Student: The target is a YCII-related domain-containing protein from Streptomyces: MFLVHVPIRPRRPEAEIPDSAAELIALSCAGRDDFEHVSVHPHALPHPVIGFYVRAESLSEARAAALSLWRRASSNLVQLQGWEPLRAESPLFRPDLETGAP

The starting nanobody, numbered sequentially along its chain, is: QVQLQESGGGLVQPGGSLRLSCAASGSDVSDLAFGWYRQAPGKQRELVAAISIGGRTSYADSVKGRFTISRDNAKNTVYLQMNSLKPEDTAVYYCTAYSLPRNRNYWGQGTQVTVSS

Here is the predicted structure of the unmutated complex.
């Protein structure tokens, strides 16, 4: 299992992340066999971060899966359409966001 | 442990309506978000509708304006009201729930909806 961070940028300055983002993303992604669960860091700076926990055989596959899961969630959830993903990156760039992995 | 039981599926003519129900039972069922998926033969499962713990809803474009998700927290039950049904809506419909404290999704067994003249 891999954790992949996806920083997201607002398309407009007034965009907000809904309080229910983790729940709705998890429901939207639940139909994918490679999805385990999601974390949402709405107050991370400079950009909010979505953490995808994914089943993959490599980090390269996990990074591709995370971006695919973001596209799935944002296509299903109008509340996320005001945000764009920047990249899929290692959680090691932001250890402050993680409070004890499994 | 959470168990989900769907009901309300069946055969209906195009333009008709059905209401699906999904009852959640077990421990910690008061803090669930719910969703409805469907899967037609030979196709991938798709999210049809979702409702958060606080009642925020989301819908697939193909069902907007025709389907309504709602919840009754006193009964730990989620509903899918399906109106103006089309043959393309024919699928097995699955209830799913997400528990934020457990970081886990739960699935029902599915109920068949068939829209045919």
């Amino acid at each position: 299992m891999f954790l992949v961070h996806v920083p997201i940028r607002p398309r407009r300055p007034e965009a907000e992340i809904p309080d229910s983002a983790a729940e709705l993303i998890a429901l939207s992604c639940a139909g994918r066999d490679d999805f385990e669960h999601v974390s949402v860091h709405p107050h991370a700076l400079p950009h909010p971060v979505i953490g995808f926990y994914v089943r993959a055989e490599s980090l390269s596959e996990a990074r591709a899966a995370a971006l695919s899961l973001w596209r799935r969630a944002s296509s299903n959830l109008v509340q996320l359409q005001g945000w764009e993903p920047l990249r899929a990156e290692s959680p090691l760039f932001r250890p402050d966001l993680e409070t004890g992995a499994p | 442990q959470v168990q989900l039981q769907e009901s309300g599926g069946g055969l209906v003519q195009p333009g008709g309506s059905l209401r699906l129900s999904c009852a959640a039972s077990g421990s910690d069922v008061s803090d669930l978000a719910f969703g409805w998926y469907r899967q037609a033969p030979g196709k991938q499962r798709e999210l049809v509708a979702a409702i958060s713990i606080g009642g925020r809803t989301s819908y697939a474009d193909s069902v907007k304006g025709r389907f309504t998700i709602s919840r009754d927290n006193a009964k730990n039950t989620v509903y899918l009201q399906m109106n103006s049904l089309k043959p393309e809506d024919t699928a097995v419909y699955y209830c799913t729930a997400y528990s934020l404290p457990r970081n886990r999704n739960y699935w029902g067994q599915g109920t068949q909806v068939t829209v045919s003249s």

All structures and binding effects here are computed and would need confirming by experiment.

After S58G, how well does this binder bind?

Tutor: Probably less well than before. Ser58, in CDR2, hydrogen-bonds to the backbone of target Asn76. Glycine has no hydroxyl to do that, and the binder's nearby Arg56 also loses its hold on target Ser20 and Gln79. The starting design remains the parent.

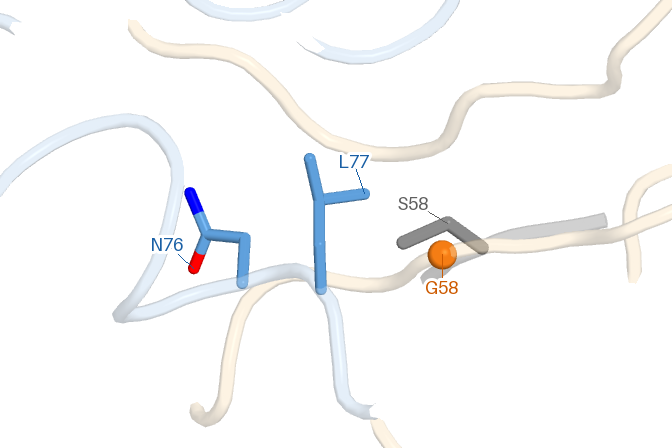
S58G beside target Asn76 and Leu77, with the old side chain gray, the new one orange and target residues blue. Here and below, any dashes link polar atoms that lie close in one sampled model; the text counts only contacts that most of the models share.

Student: Does S58L with Y98N compromise recognition of the target?

Tutor: Yes, severely, by prediction: no reliable binding pose emerges. Leucine cannot make serine's hydrogen bond, and asparagine lacks the ring that CDR3's Tyr98 lays against target Glu23, Ala26 and Leu27. Either loss could be responsible.

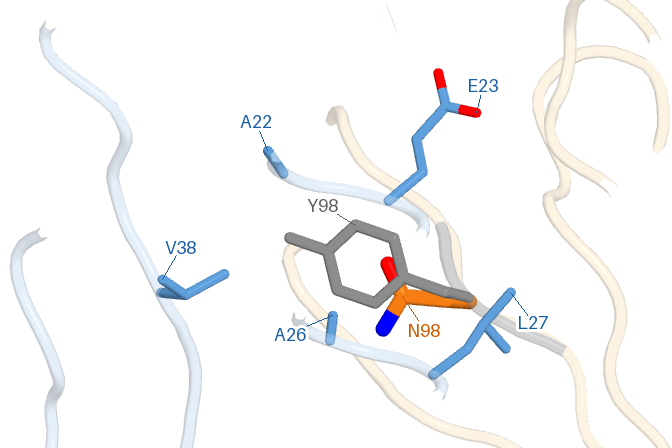
Y98N overlaid on the parent's pose, near target Glu23, Ala26 and Leu27.

Student: Summarise the binding consequence of Y59T.

Tutor: Binding is predicted to be unaltered. Tyr59 in CDR2 only grazes target Asn76, and threonine makes no lasting contact, so there seems little to lose. The parent stays.

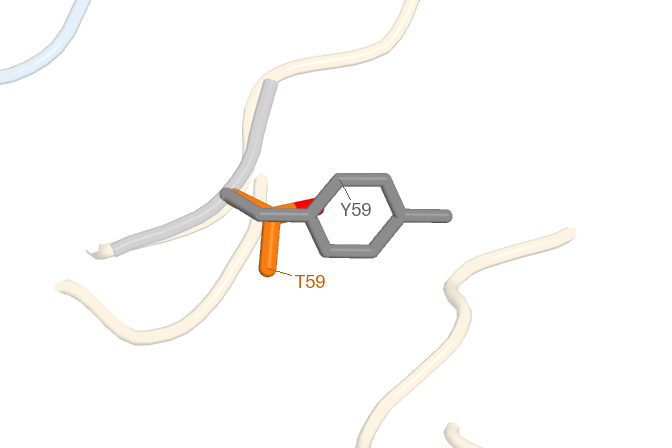
Y59T, with no target residue close enough to draw.

Student: After T57Y, does the binder bind more or less avidly?

Tutor: Less avidly, the model suggests. Thr57 in CDR2 brushes target Gln79, whereas tyrosine finds no steady partner. Neighbouring Arg56 loses its contacts with target Ser20 and Gln79, so the bulky ring may disturb the loop.

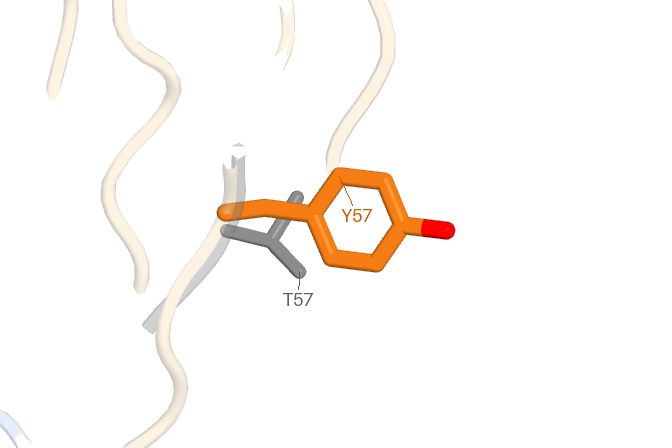
T57Y, with no target residue close enough to draw.

Student: Should I prioritize I53E when choosing which binders to make?

Tutor: No, predicted binding falls sharply, with no dependable pose. Ile53 in CDR2 rests against target Glu23 and hydrogen-bonds to it through its own backbone. A glutamate here would put like charges together, a likely source of repulsion.

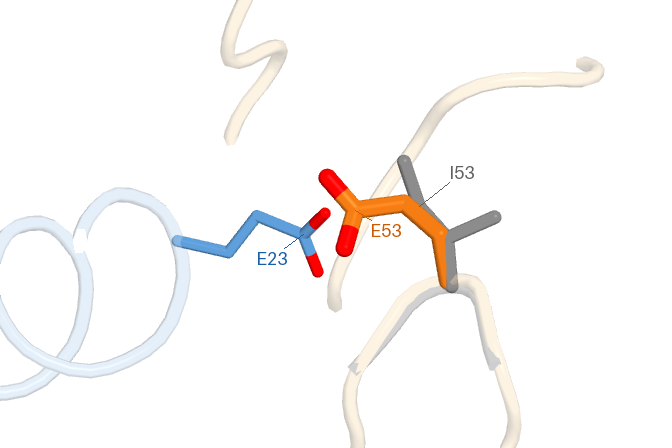
I53E overlaid on the parent's pose, beside target Glu23.

Student: A33M: good idea or bad idea for binding?

Tutor: Bad idea; predicted binding drops steeply, and the model cannot place the binder with confidence. Ala33 in CDR1 sits against Glu23 on the target's helix, probably leaving no room for methionine.

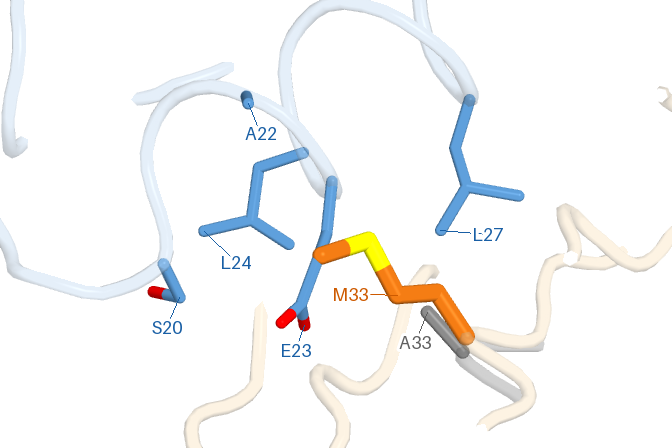
A33M overlaid on the parent's pose, near target Glu23, Leu24 and Leu27.

Student: How well does the binder bind after R56L?

Tutor: Probably better than before. Leucine keeps arginine's packing against target Leu24 and Gln79. The hydrogen bond to target Ser20 goes, but the binder's Ser52 supplies one instead. This CDR2 site apparently does not need a long, positive side chain. The variant becomes the parent.

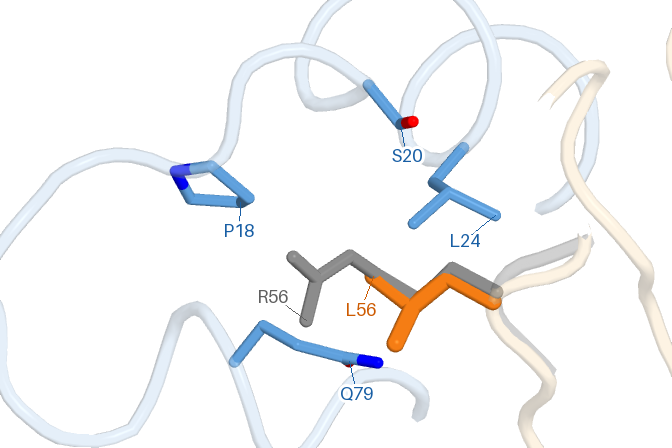
R56L among target Pro18, Ser20, Leu24 and Gln79.

Student: Does N103W compromise recognition?

Tutor: No, predicted recognition improves. Asn103 in CDR3 merely leans on target His37. Tryptophan packs there, adds a hydrogen bond to it, and reaches target Tyr53, Ala101 and Pro102. Its broad ring plausibly covers surface that asparagine leaves open. This is the new parent.

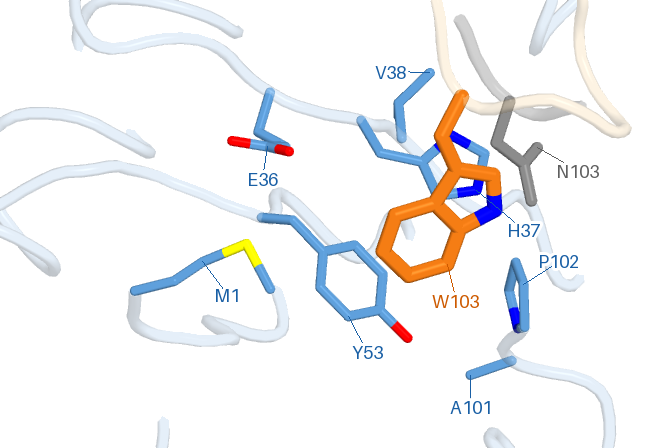
N103W with target His37, Tyr53, Ala101 and Pro102.

Student: What is the binding consequence of W103G?

Tutor: Greatly reduced binding is predicted. Glycine still hydrogen-bonds to target His37 through its backbone, but all the ring's packing vanishes. That suggests the surface covered matters more than the hydrogen bond alone. Trp103 stays.

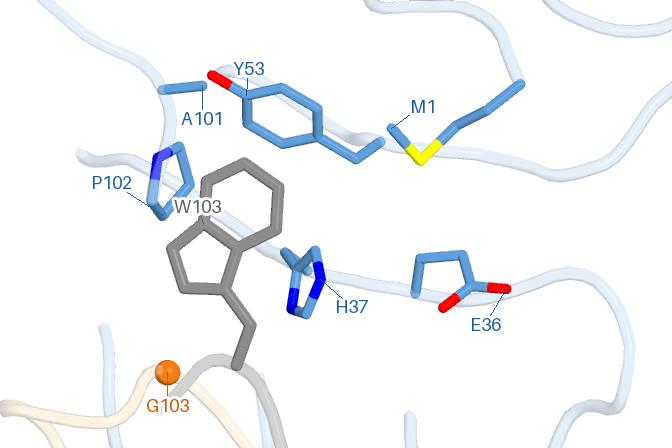
W103G near target His37, Tyr53, Ala101 and Pro102.

Student: With S58F and L100Y, does it bind more or less avidly?

Tutor: Much less avidly, according to the prediction. Phe58 lies against target Asn76 and Leu77 but forfeits the hydrogen bond, while binder residues 56 and 57 lose contacts with target Gln79. In CDR3, Tyr100 keeps leucine's contact with target Ala22 and adds His37. The extra packing does not compensate, though I cannot divide the blame between the changes.

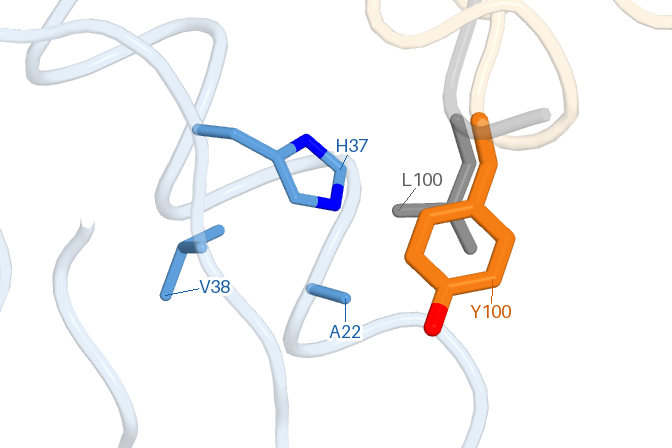
L100Y beside target Ala22, His37 and Val38.

Student: Should I prioritize Y59A?

Tutor: No particular reason; predicted binding is unchanged. Alanine, like tyrosine, only skims target Asn76, another sign that this ring contributes little. The parent keeps Tyr59.

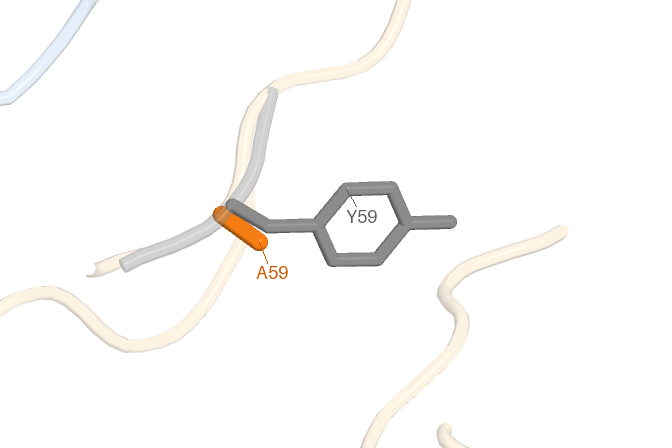
Y59A, with no target residue close enough to draw.

Student: Is Y98M a good or bad idea for binding?

Tutor: A bad one; computed affinity drops a long way. In this parent, Tyr98 packs against target Ala26 and Leu27 and hydrogen-bonds to His37. Methionine keeps the packing but loses the bond, and the binder's Trp103 slips off target Tyr53. Tyrosine seems to tie the target's helix and strand to CDR3 together.

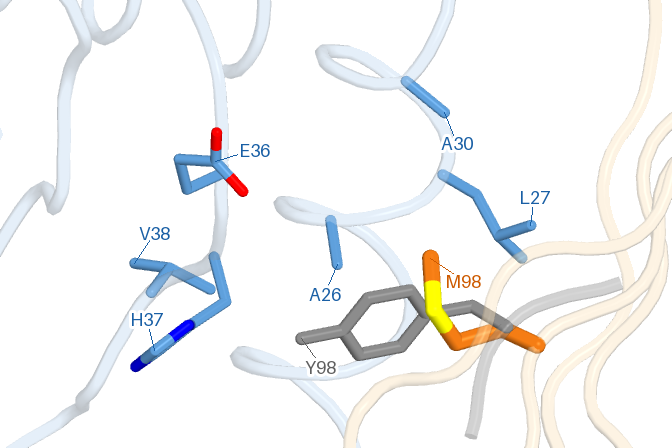
Y98M near target Ala26, Leu27 and His37.

Student: After W103I and N105I, how well does it bind?

Tutor: Probably less well. Ile103 still touches target His37 but gives up the hydrogen bond and the reach to Tyr53, Ala101 and Pro102. In CDR3, Ile105 settles on target Ala30, which asparagine only brushes. Losing tryptophan is the likelier cause, given the glycine step, but this pair does not isolate it.

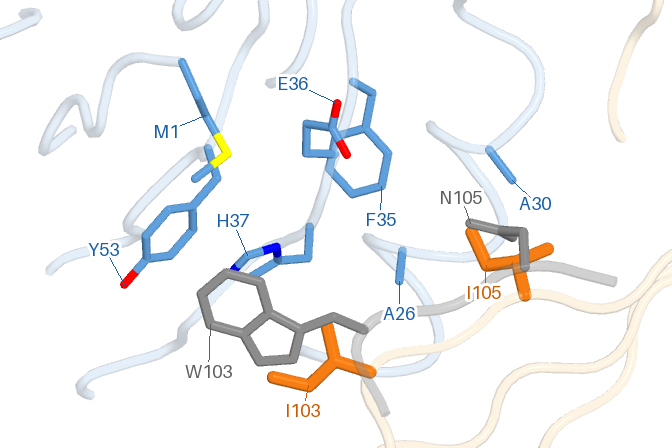
W103I and N105I with target Ala30, Phe35, His37 and Tyr53.

Student: Do Y59N and A97S together compromise recognition?

Tutor: Yes, recognition is predicted to suffer. Asn59 has no steady contact, and Ser97 in CDR3 grazes target Leu27 just as alanine does. Elsewhere the binder loses contacts with target Ser20, Leu24 and Leu27, but the changed residues' own contacts do not explain why.

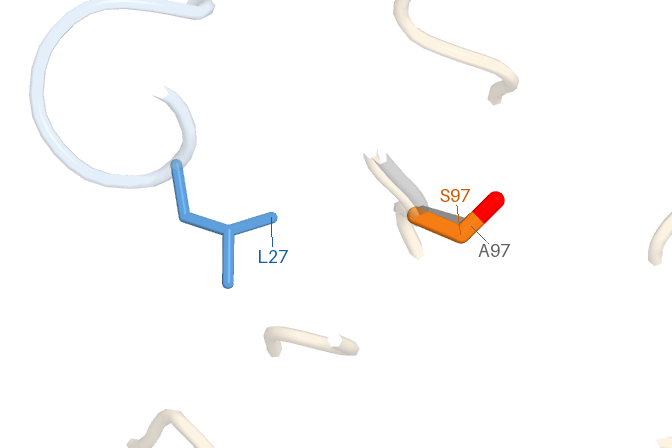
A97S beside target Leu27.

Student: Summarise the binding consequence of L56D with N105F.

Tutor: Enhanced binding is predicted. Asp56 trades leucine's packing on target Pro18, Leu24 and Gln79 for a hydrogen bond and close contact with Ser20. Phe105 lies against target Ala26, Ala30 and Phe35, a nonpolar patch that asparagine hardly reaches and that should suit an aromatic ring. The binder's Tyr98 also gains a hydrogen bond to the backbone of target Glu36. Neither change can be credited alone, and both pass into the new parent.

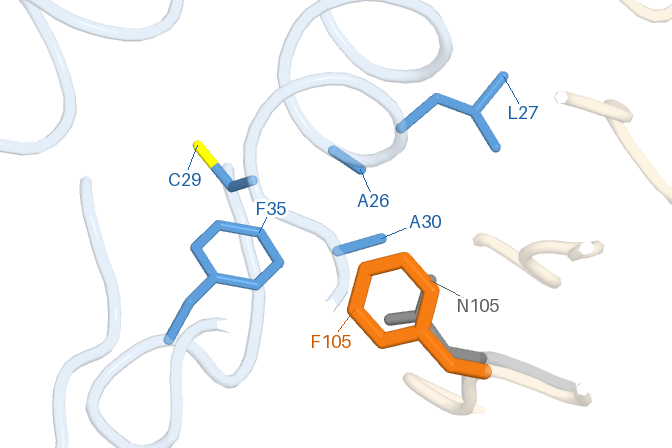
N105F against target Ala26, Ala30 and Phe35.

Student: After Y98V, is binding more or less avid?

Tutor: Less avid, it seems from the model. Valine still meets target Ala26 and Leu27, but loses the packing on Phe35 and the hydrogen bonds to Glu36 and His37. As with methionine, nonpolar contact with the helix appears insufficient.

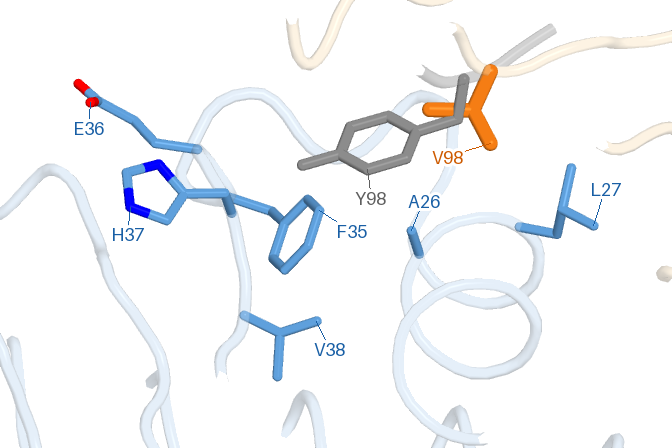
Y98V near target Ala26, Leu27, Phe35, Glu36 and His37.

Student: Should I prioritize S58N with L100T?

Tutor: Not especially; predicted binding holds steady. Asn58 preserves the hydrogen bond to the backbone of target Asn76 and adds contact with Leu77. Thr100 largely gives up leucine's packing on target Ala22 and Glu23. The effects may both be small or may cancel, and the parent stays.

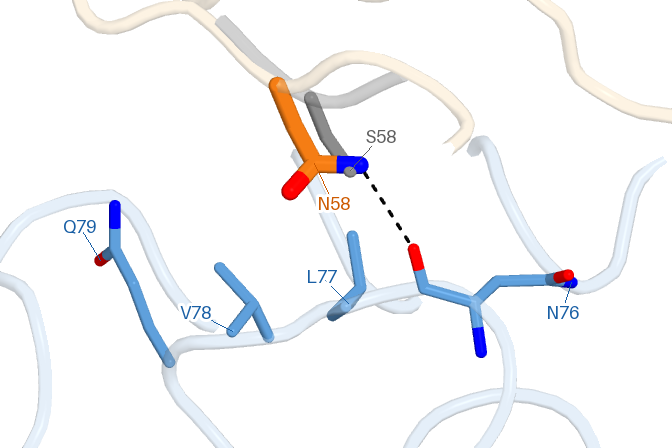
S58N near target Asn76, Leu77 and Gln79.

Student: Which design comes out best overall?

Tutor: The one carrying R56D, N103W and N105F, which is predicted to bind far better than the start: QVQLQESGGGLVQPGGSLRLSCAASGSDVSDLAFGWYRQAPGKQRELVAAISIGGDTSYADSVKGRFTISRDNAKNTVYLQMNSLKPEDTAVYYCTAYSLPRWRFYWGQGTQVTVSS

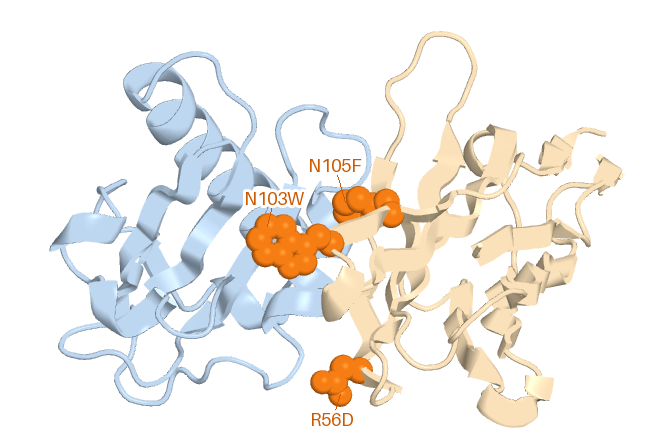
The final complex, with the target pale blue, the binder pale orange and the side chains that differ from the start as orange spheres.

Student: What does this target want from a binder?

Tutor: The predictions favor aromatic side chains in CDR3. Tyr98 spans target Ala26, Leu27 and Phe35 while hydrogen-bonding to Glu36 and His37. Trp103 covers target His37, Tyr53 and Pro102. Phe105 fits the patch around target Ala30, though its benefit appears only alongside Asp56.

Facing target Glu23, they favor a small residue at binder position 33 and the uncharged isoleucine at 53. Position 58 seems to need a compact hydrogen-bond donor, serine or asparagine, for the backbone of target Asn76. Position 56 accepts leucine or, with Phe105, aspartate, and 59 tolerates threonine or alanine. Framework Tyr37, Leu47 and Trp107 also contact the target around Leu27 to Ala30, but no step tests them.

The predictions argue against bulk at binder positions 33 and 57, negative charge at 53, losing the hydrogen bond at 58, and giving up the rings at 98 or 103.